Minibinder variants against a Bacteroidota uridine kinase

A tyrosine just after the N terminus of the target, a uridine kinase from Bacteroidota, lay between two helices of the starting minibinder. Around it were a loop leading into a basic patch, an exposed helix face and the edge of a strand.

Target sequence: MYEFELRIGKKHRKAAKLLADKITEDIKPKYIIAISGENRTGKSAVAHSLGVKLEKKGIVAKIIHMASYYNLPPAEREKKRKLLGIESIGFDEINWKLIQQNINDFKNDKPSTLPLRDAINNHMDKLITDFKGIDVLIIDGLYAIKIEECDLKVFIENTFKETISDEPLPEGESPDAWKRQVYKREHALVKSIKNQANFFIDFNVSNEEFRY

Starting binder, 93 residues: DLLKRYFSLALKDFNDRFDEDEIEKLYEKYIKNFGTLKSYNALIESILDSLEEDDEDLSEEEIEEALEFTAKEVARLAVEKARAHGLLDDDDN

Structure prediction before any mutation:
């Protein structure tokens, strides 16, 4: 959860309002919403903004991040990817069995042990979560809409190309060729599951988007 | 202050055996000393910076709602993590 950076703009808050209205209209016990999209397209910003809008309506939300459900800690995952090549990046990197178990616990109000990614210490930590009193589970991640139990499957149509120029990644250096290949691979994977979504967000941007 | 308030609420929701002195000691131990406060402050700063960059006429109420939700989430996460590490058990650890 804590990557120390969450940038929330008007577009994310507007999308969250539409989602909160949709959820309120269709609300049922133990509601589940998945928010999928490529990295750096605003998934976490929409998820956080949705939590804020729902709580204002008296609906208690919990956010879980699919990034905590990788089978390997961050450094070991990167090592395996570089060893096996770009084709090794895919759906099989996610612990789907654990996500399914945690979703079942949510639906049944059972205490659950959730994974927590600690990228700073290169460690997979744990949480003991009590889902009692949680009305809505928000799941954000590249492939979150693959979870069949979701009542609403949101797809952010924007791509890494729209949030990153044709030039380098947002680092202080020229783009790493490997990172660019990873983004392209993830783009293909995310695009391949778009047909599972039933709600779409497109953050078309004007030429006035950046001011600093 | 919001973070401490929601930490207290999250502890009481888990187990209401904690008095105010115990809550204060747990806050010091698990929020300040586990780096949770540093992570929370960084997250809040990022949110506030992005609102300023948006050049949006955002109300103070809307900003406070976002900060309050963030404090609630972080506080609950701190309790859940402490539980997973066996730090809130009353088995005379």
């Amino acid at each position: 959860m804590y990557e120390f950076e969450l940038r929330i703009g008007k577009k994310h808050r507007k999308a969250a309002k539409l989602l909160a209205d949709k959820i309120t209209e269709d609300i049922k016990p133990k509601y589940i919403i998945a928010i999928s999209g490529e990295n750096r397209t605003g998934k976490s910003a929409v998820a956080h903004s949705l939590g804020v809008k729902l709580e204002k309506k008296g609906i208690v939300a919990k956010i879980i991040h699919m990034a905590s459900y990788y089978n390997l800690p961050p450094a070991e995952r990167e090592k395996k990817r570089k060893l096996l090549g770009i084709e090794s990046i895919g759906f099989d990197e996610i612990n789907w069995k654990l996500i399914q178990q945690n979703i079942n616990d949510f639906k049944n109000d059972k205490p659950s042990t959730l994974p927590l990614r600690d990228a700073i210490n290169n460690h997979m930590d744990k949480l003991i979560t009590d889902f009692k009193g949680i009305d809505v589970l928000i799941i954000d991640g590249l492939y979150a809409i693959k979870i069949e139990e979701c009542d609403l499957k949101v797809f952010i149509e924007n791509t890494f190309k729209e949030t990153i120029s044709d030039e380098p990644l947002p680092e202080g250096e020229s783009p790493d060729a490997w990172k660019r290949q990873v983004y392209k691979r993830e783009h293909a994977l995310v695009k391949s599951i778009k047909n599972q979504a039933n709600f779409f967000i497109d953050f078309n941007v004007s030429n006035e988007e950046f001011r600093y | 202050d919001l973070l401490k308030r929601y930490f207290s609420l999250a502890l009481k929701d888990f187990n209401d055996r904690f008095d105010e002195d115990e809550i204060e000691k747990l806050y010091e131990k698990y929020i300040k000393n586990f780096g949770t406060l540093k992570s929370y402050n960084a997250l809040i700063e990022s949110i506030l910076d992005s609102l300023e960059e948006d050049d949006e006429d955002l109300s103070e109420e809307e900003i406070e709602e976002a900060l309050e939700f963030t404090a609630k989430e972080v506080a609950r996460l701190a309790v859940e993590k402490a539980r997973a590490h066996g730090l809130l058990d009353d088995d005379d650890n």

Binder helix 3 followed the target from that tyrosine, Tyr2, to Arg13, while helix 4 crossed the target helix bearing His48 and reached the strand around Ile128. The structures and effects on binding described here are presumably sensible estimates from structure prediction, and none was measured.

1. The first variant combined L43F, I47V and R83K. Binder Leu43 had rested against target Tyr2 and Leu6, Ile47 against target Leu6 and Ile8, and Arg83 against target Ile128. It scored about level with the starting design and was not kept. Phe43 also reached target His48, while Val47 lost target Ile8, so small gains and losses may have cancelled.

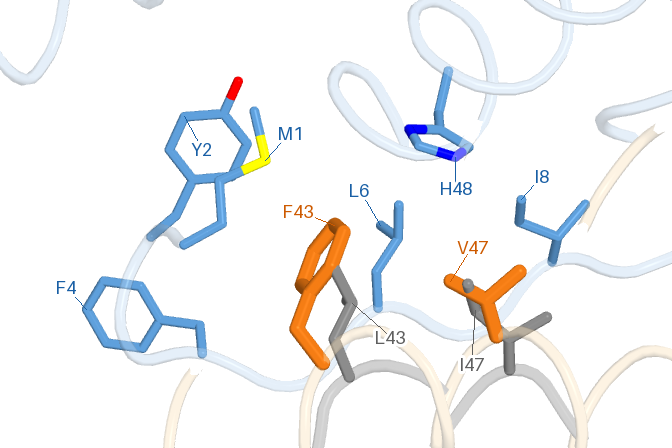
L43F and I47V near target Tyr2, Leu6, Ile8 and His48, with old side chains gray, new ones orange and target residues blue. Here and below, any dashes link polar atoms that lie close in one sampled model; only those that persist from model to model count as bonds in the text.

2. S39F, S50I, E73V and R76L came next. Binder Ser39 had touched target Tyr2, which Glu73 only grazed, while Ser50 and Arg76 had hydrogen-bonded to the target backbone at Ile8 and Ala61, respectively. The variant underperformed badly in silico and could not be placed reliably on the target. Replacing hydrogen-bonding side chains with hydrophobic ones may have left backbone groups unsatisfied.

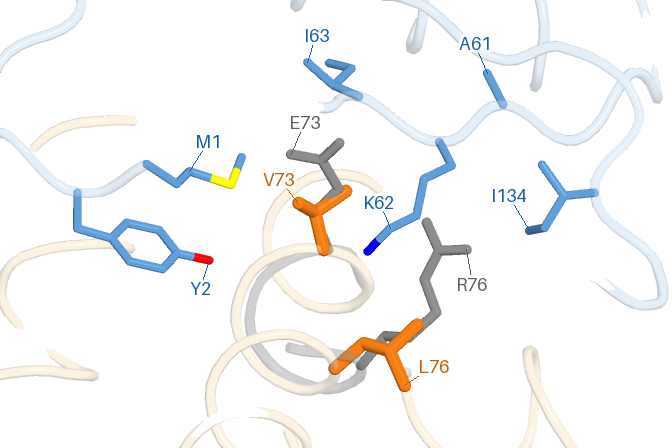
R76L and E73V laid onto the earlier design's pose, near target Tyr2, Ala61 and Ile63.

3. This variant carried A42S, L43S, E56D and A66Q. Binder Ala42 had contacted target Phe4, Leu43 had covered target Tyr2 and Leu6, Glu56 had paired with target Lys10, and Ala66 had brushed the target helix. It scored below the starting design. Gln66 met target Val52 and binder Asp57 took over the salt bridge, but both serines made only faint contact, suggesting a loss of hydrophobic packing.

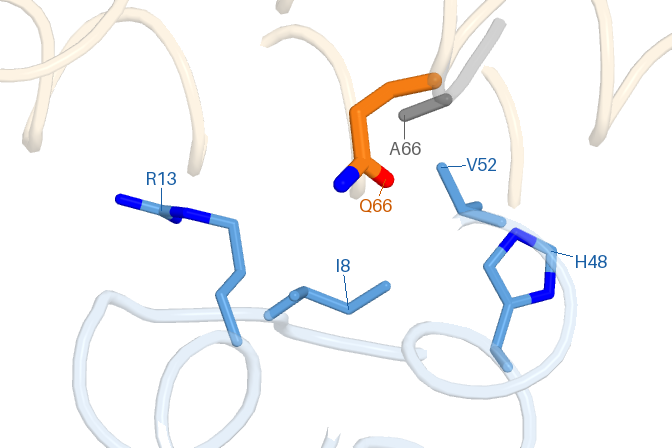
A66Q beside target His48 and Val52.

4. S46T, L77Q and E80K were made together. Binder Ser46 had bonded to the backbone of target Leu6, and Leu77 had lain against target Met1, Tyr2 and Leu127. Glu80 had paired with target Lys62 and hydrogen-bonded to target Ile128 and Thr129. The mutations were predicted to diminish binding sharply, and no dependable complex emerged. A positive charge near target Lys62 and a polar group in a hydrophobic patch were both plausible causes.

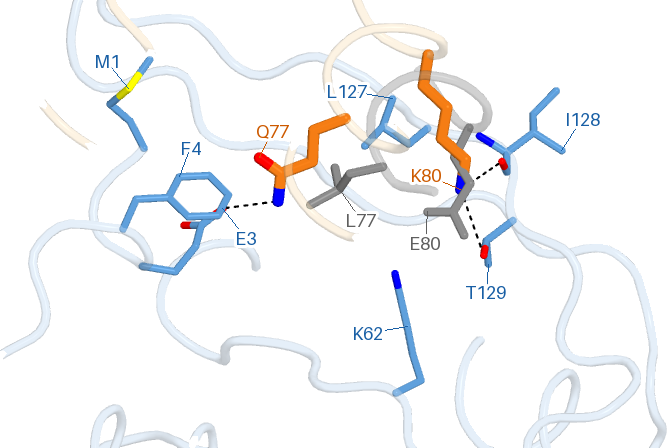
E80K and L77Q with target Met1, Lys62, Leu127 and Thr129.

5. S46A, E53A and E56D altered three polar contacts: the hydrogen bond from binder Ser46 to target Leu6, and the salt bridges from Glu53 and Glu56 to target Arg7 and Lys10. The variant underperformed the starting design in silico. Neither Ala53 nor Asp56 held a lasting contact, and Ala46 lacked the bonding hydroxyl. Binder Asp57 again paired with target Lys10, apparently without making up the difference.

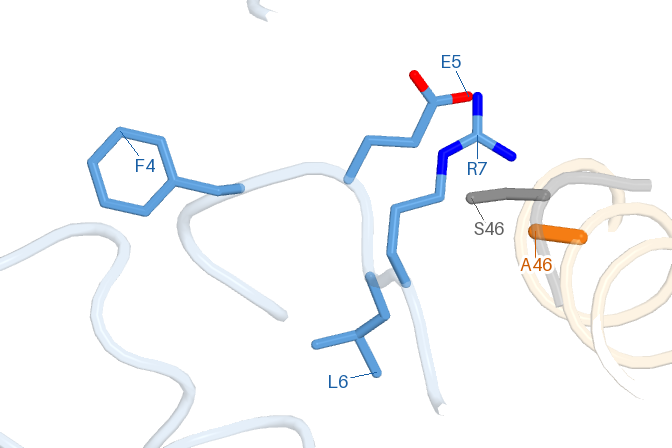
S46A alongside target Glu5, Leu6 and Arg7.

6. A66L, F69T and E80V all fell in helix 4. Binder Ala66 had made little contact, Phe69 had spread across target His48, Gly51, Val52, Glu55 and Ile63, and Glu80 had held the target strand. This combination scored far below the starting design, with its placement left uncertain. Glycine leaves a hollow on a helix that suits a flat ring, and threonine probably could not fill it, although the lost carboxylate may also have mattered.

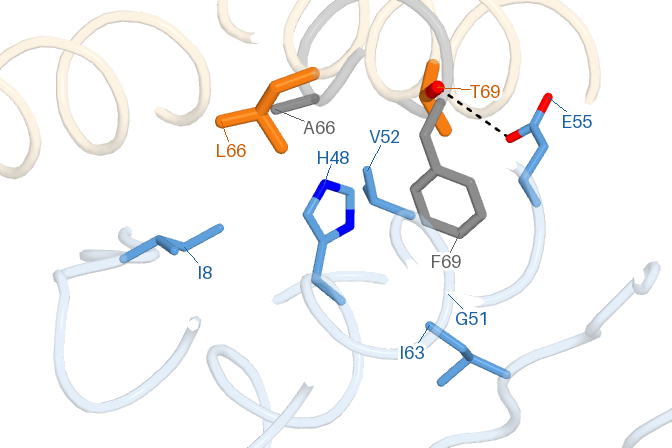
F69T and A66L facing target His48, Gly51, Val52 and Ile63.

7. The next set was S46N, D54N, L77I and K81R. Binder Ser46 had bonded to target Leu6, Asp54 had engaged target Lys10 and Arg13, Leu77 had touched target Met1, Tyr2 and Leu127, and Lys81 had paired with target Asp125. The variant outperformed the starting design in silico and became the best design so far. Arg81 formed salt bridges with target Asp118 and Asp125 and lay against target Leu116 and Leu127. Ile77 kept target Leu127, Asn46 bonded to the backbone of target Phe4, and Asn54 met target Gly9 as binder Asp55 took over target Arg13. Arginine's reach and broad charged end offered a likely explanation, though no mutation was tested alone.

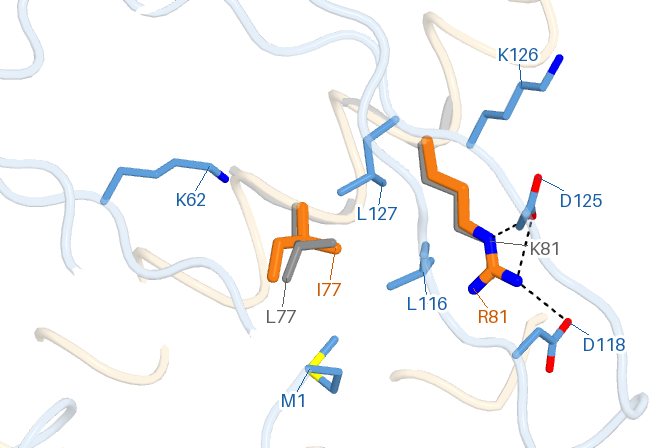
K81R and L77I among target Leu116, Asp118, Asp125 and Leu127.

8. D49W, E65Y, I77W and E80I were added to that design. Binder Asp49 had lacked a regular partner, Glu65 had paired with target Lys56, and Ile77 and Glu80 had met the target strand at Leu127. Predicted binding was greatly diminished, and no clear arrangement of the chains was found. The salt bridges to target Lys56 and Lys62 could no longer form, and Trp77 may have been too bulky.

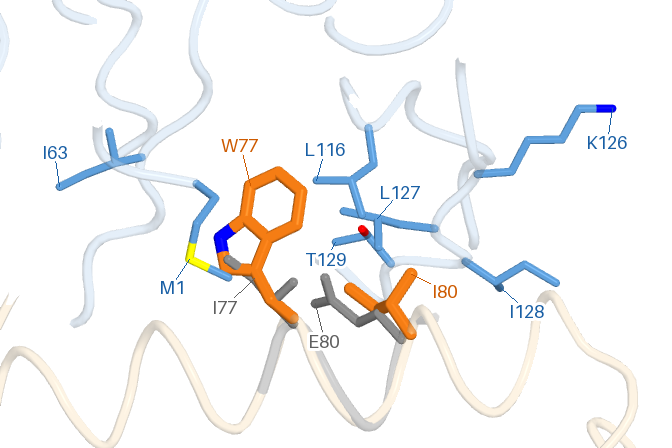
E80I and I77W superimposed on the earlier design's pose, near target Met1, Leu127 and Ile128.

9. Another variant introduced S50T, L58K and E80D. Binder Ser50 had bonded to target Ile8, Leu58 had leaned on target Arg13, and Glu80 had linked target Lys62 with the strand edge. It scored below the best design so far. Thr50 lost its hold, and Lys58 brought a like charge close to target Arg13, either of which could explain the decline. Asp80 kept the strand hydrogen bonds but not the salt bridge.

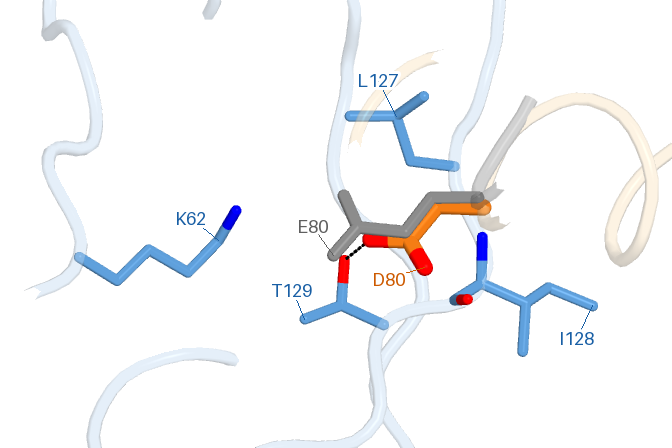
E80D with target Lys62, Leu127, Ile128 and Thr129.

10. F34R, N46M, F69R and R83K followed. Binder Phe34 had skimmed target Asp125, Asn46 had bonded to target Phe4, Phe69 had covered the target helix, and Arg83 had touched target Ile128. In silico, the variant underperformed by a wide margin and gave no trustworthy binding mode. Arginine was probably a poor match for the largely nonpolar seat of Phe69.

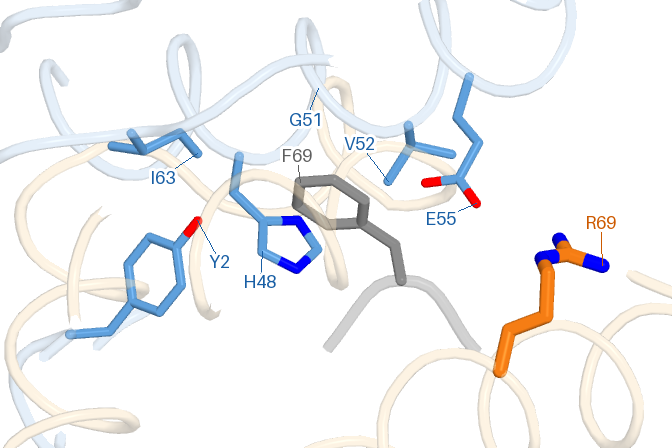
F69R laid onto the earlier design's pose, beside target His48, Gly51, Val52 and Ile63.

11. E53P, L58Y and E80K replaced binder Glu53, by then only lightly touching target Arg7, Leu58 beside target Arg13, and Glu80 at the target strand. The result scored far below the best design so far, and its position on the target was unresolved. Proline may have disturbed the end of helix 3, while Lys80 may have repelled target Lys62.

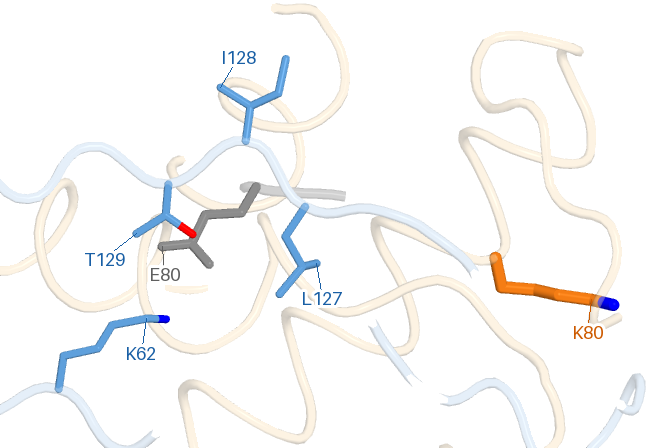
E80K placed on the earlier design's pose, near target Lys62, Ile128 and Thr129.

12. Helix 4 received F69Q, T70S, V74A and E80D. Binder Phe69 and Thr70 had shared target His48, through packing and a hydrogen bond respectively, Val74 had grazed target Met1, and Glu80 had held the target strand. These mutations were predicted to diminish binding severely, leaving no credible complex. Since Asp80 had preserved the strand contacts in variant 9, loss of the aromatic ring seemed a likelier cause.

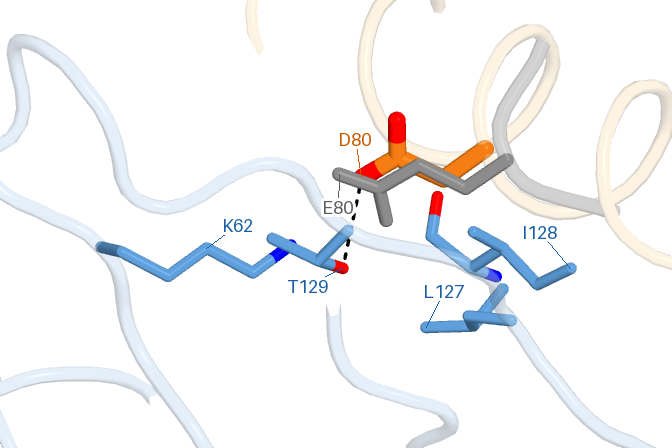
E80D next to target Lys62 and Leu127 through Thr129.

13. S39E, L58I and E80D were then combined. Binder Ser39 had touched target Phe4, Leu58 had rested on target Arg13, and Glu80 had engaged target Lys62 and the strand. The variant was predicted to boost binding and was carried forward as the best design so far. Glu39 packed against target Met1 and bonded to its backbone, Ile58 retained target Arg13, and Asp80 kept the strand bonds. Binder Glu62 also gained a salt bridge to target Arg13, and Asn54 a backbone hydrogen bond to target Lys10. A firmer hold on both ends of the target's N-terminal segment may have outweighed the lost pairing with target Lys62.

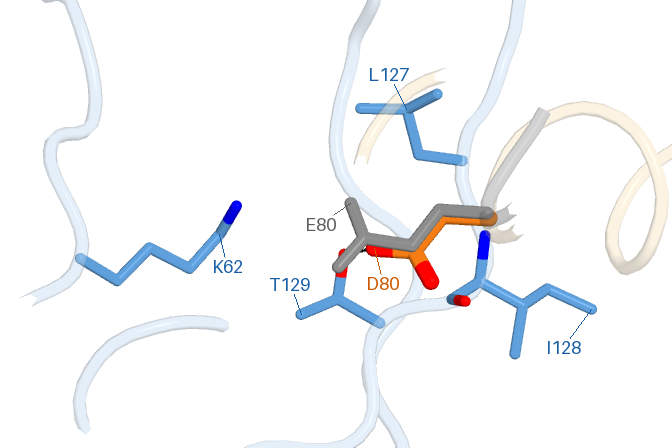
E80D beside target Lys62, Ile128 and Thr129.

14. Of the positions changed by E45K, E73D and L87F, only binder Glu73 had a consistent partner, target Tyr2. The variant scored on a par with the best design so far and was set aside. Asp73 preserved the hydrogen bond to the tyrosine, and Lys45 and Phe87 remained unengaged, which probably explained the unchanged outcome.

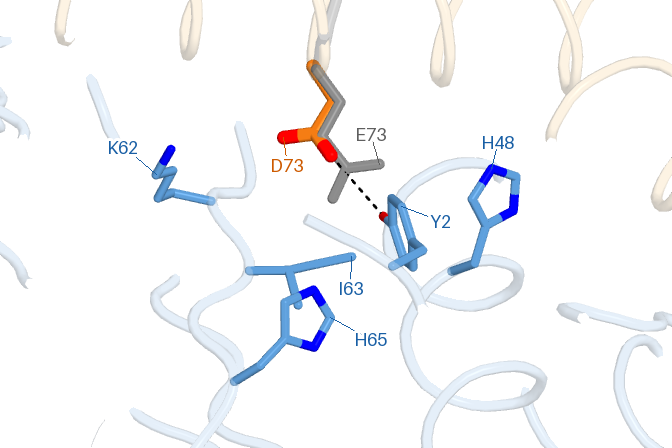
E73D near target Tyr2, His48 and Ile63.

15. L43F, D57H, F69L and D80E were tried together. Binder Leu43 had contacted target Tyr2 and Leu6, Asp57 had paired with target Lys10, and Phe69 and Asp80 had held the target helix and strand. The variant underperformed heavily in silico. The binder shifted, with Leu69 retaining only target Glu55, Phe43 only target Leu6, and His57 no stable partner. Glu80 regained target Lys62, and Phe43 had been tolerated in variant 1, so suspicion fell on F69L and D57H.

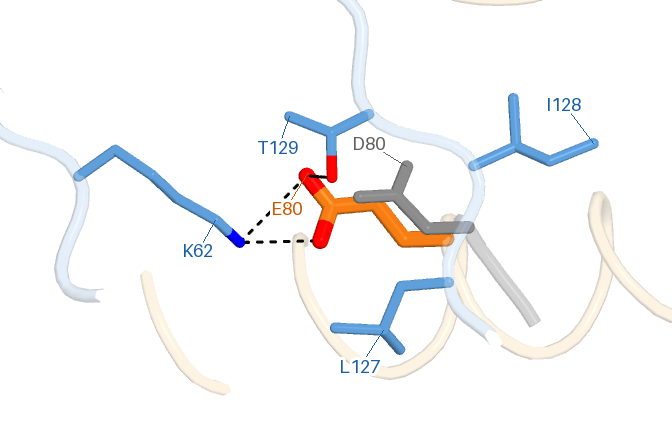
D80E with target Lys62, Leu127 and Thr129.

16. This variant contained E39Y, L43V and T70N. Binder Glu39 had bonded to target Met1, Leu43 had covered target Tyr2 and Leu6, and Thr70 had bonded to target His48. It scored below the best design so far. Tyr39 reached target Tyr2, Glu3, Phe4 and Ile120, but Val43 and Asn70 made only glancing contact, and binder Glu73 lost target Tyr2. Extra packing at the rim apparently did not repay losses at the centre.

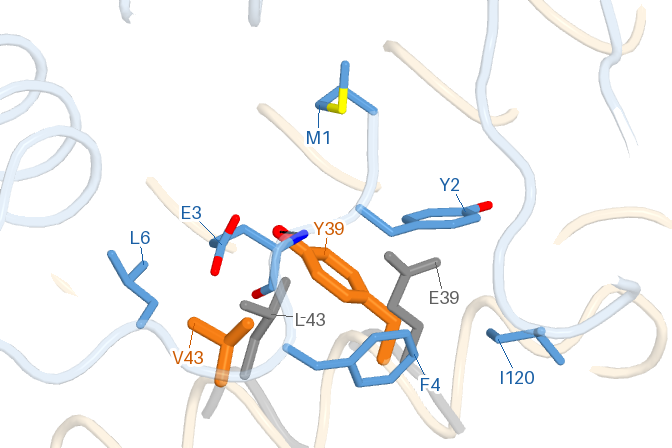
E39Y and L43V among target Met1, Tyr2, Phe4, Leu6 and Ile120.

17. F69M, E73I, D80S and R81E ran along helix 4. Binder Phe69 had sat on the target helix, Glu73 on target Tyr2, Asp80 on the target strand, and Arg81 by target Asp118 and Asp125. Binding was predicted to diminish steeply, and the chains found no convincing fit. Glu81 would have faced two acidic side chains, though that repulsion could not be separated from the other changes.

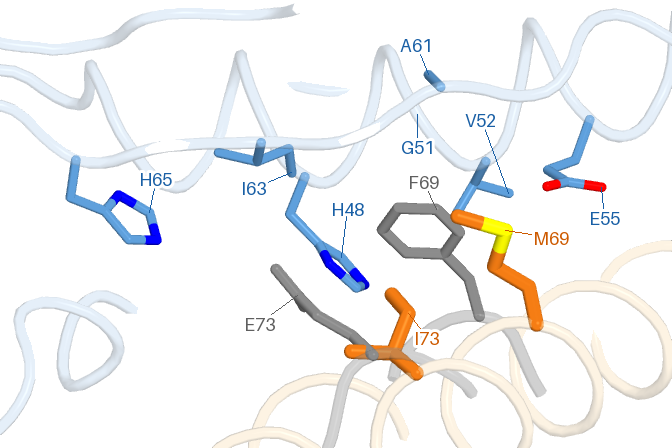
F69M and E73I near target His48, Val52, Glu55 and Ile63.

18. E39W, D49N, L51A and I58E changed helix 3 and the following loop. Binder Glu39 had bonded to target Met1, Asp49 had brushed target Arg7, Leu51 had engaged target Ile8, and Ile58 had touched target Arg13. The variant underperformed in silico. Trp39 lay against target Met1 and Ile120 without the hydrogen bond, Ala51 and Glu58 scarcely reached the target, and binder Asn54 and Asp57 lost their bonds to target Lys10. The hold on the target's N-terminal segment had probably loosened.

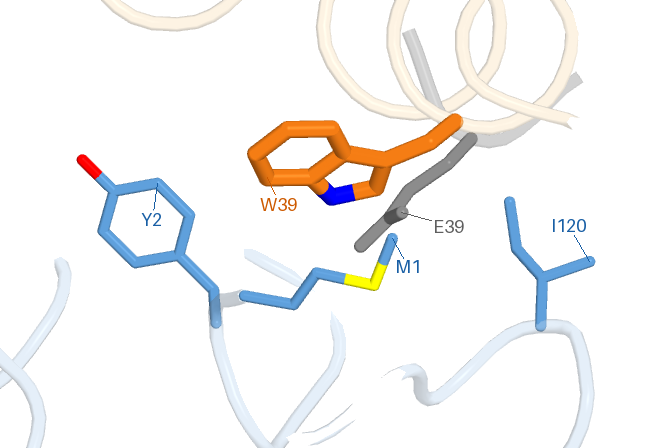
E39W beside target Met1, Tyr2 and Ile120.

The best design overall was variant 13, carrying S39E, S46N, D54N, L58I, L77I, E80D and K81R. It scored far above the starting design, and its interface was predicted with confidence.

Final sequence: DLLKRYFSLALKDFNDRFDEDEIEKLYEKYIKNFGTLKEYNALIENILDSLEENDEDISEEEIEEALEFTAKEVARIAVDRARAHGLLDDDDN

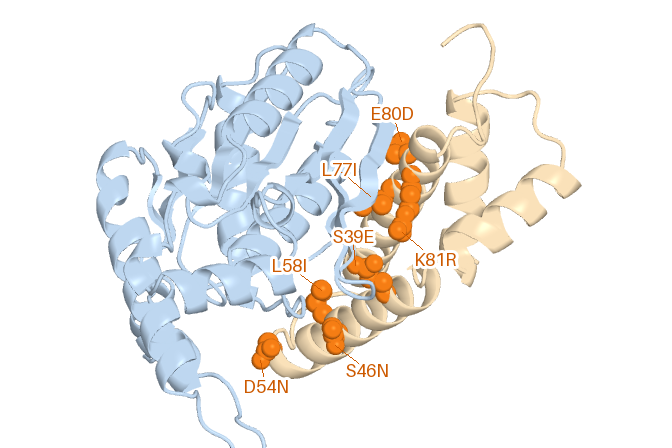
The whole final complex, with the target pale blue, the binder pale orange and side chains that differ from the start as orange spheres.

Because mutations always came in groups, the preferences at single positions are inferences. On binder helix 4, the predictions favor Phe69 over target Gly51 and Val52, an acidic residue at 73 for target Tyr2, and a medium aliphatic residue at 77 against target Leu127. They also favor aspartate or glutamate at 80 along the target strand, and Arg81 by target Asp118 and Asp125. On helix 3 and its loop, they favor Glu39 at target Met1, hydrophobic residues at 43, 47 and 51 along target Leu6 and Ile8, and a small hydrogen-bonding Ser50. Target Lys10 and Arg13 appear best served by nearby carboxylates and an aliphatic residue at binder position 58. The predictions argue against replacing binder Phe69, giving up the acid at 80, shrinking Leu43, placing a charge at 58, or trading the interface's hydrogen bonds and salt bridges for hydrophobic bulk.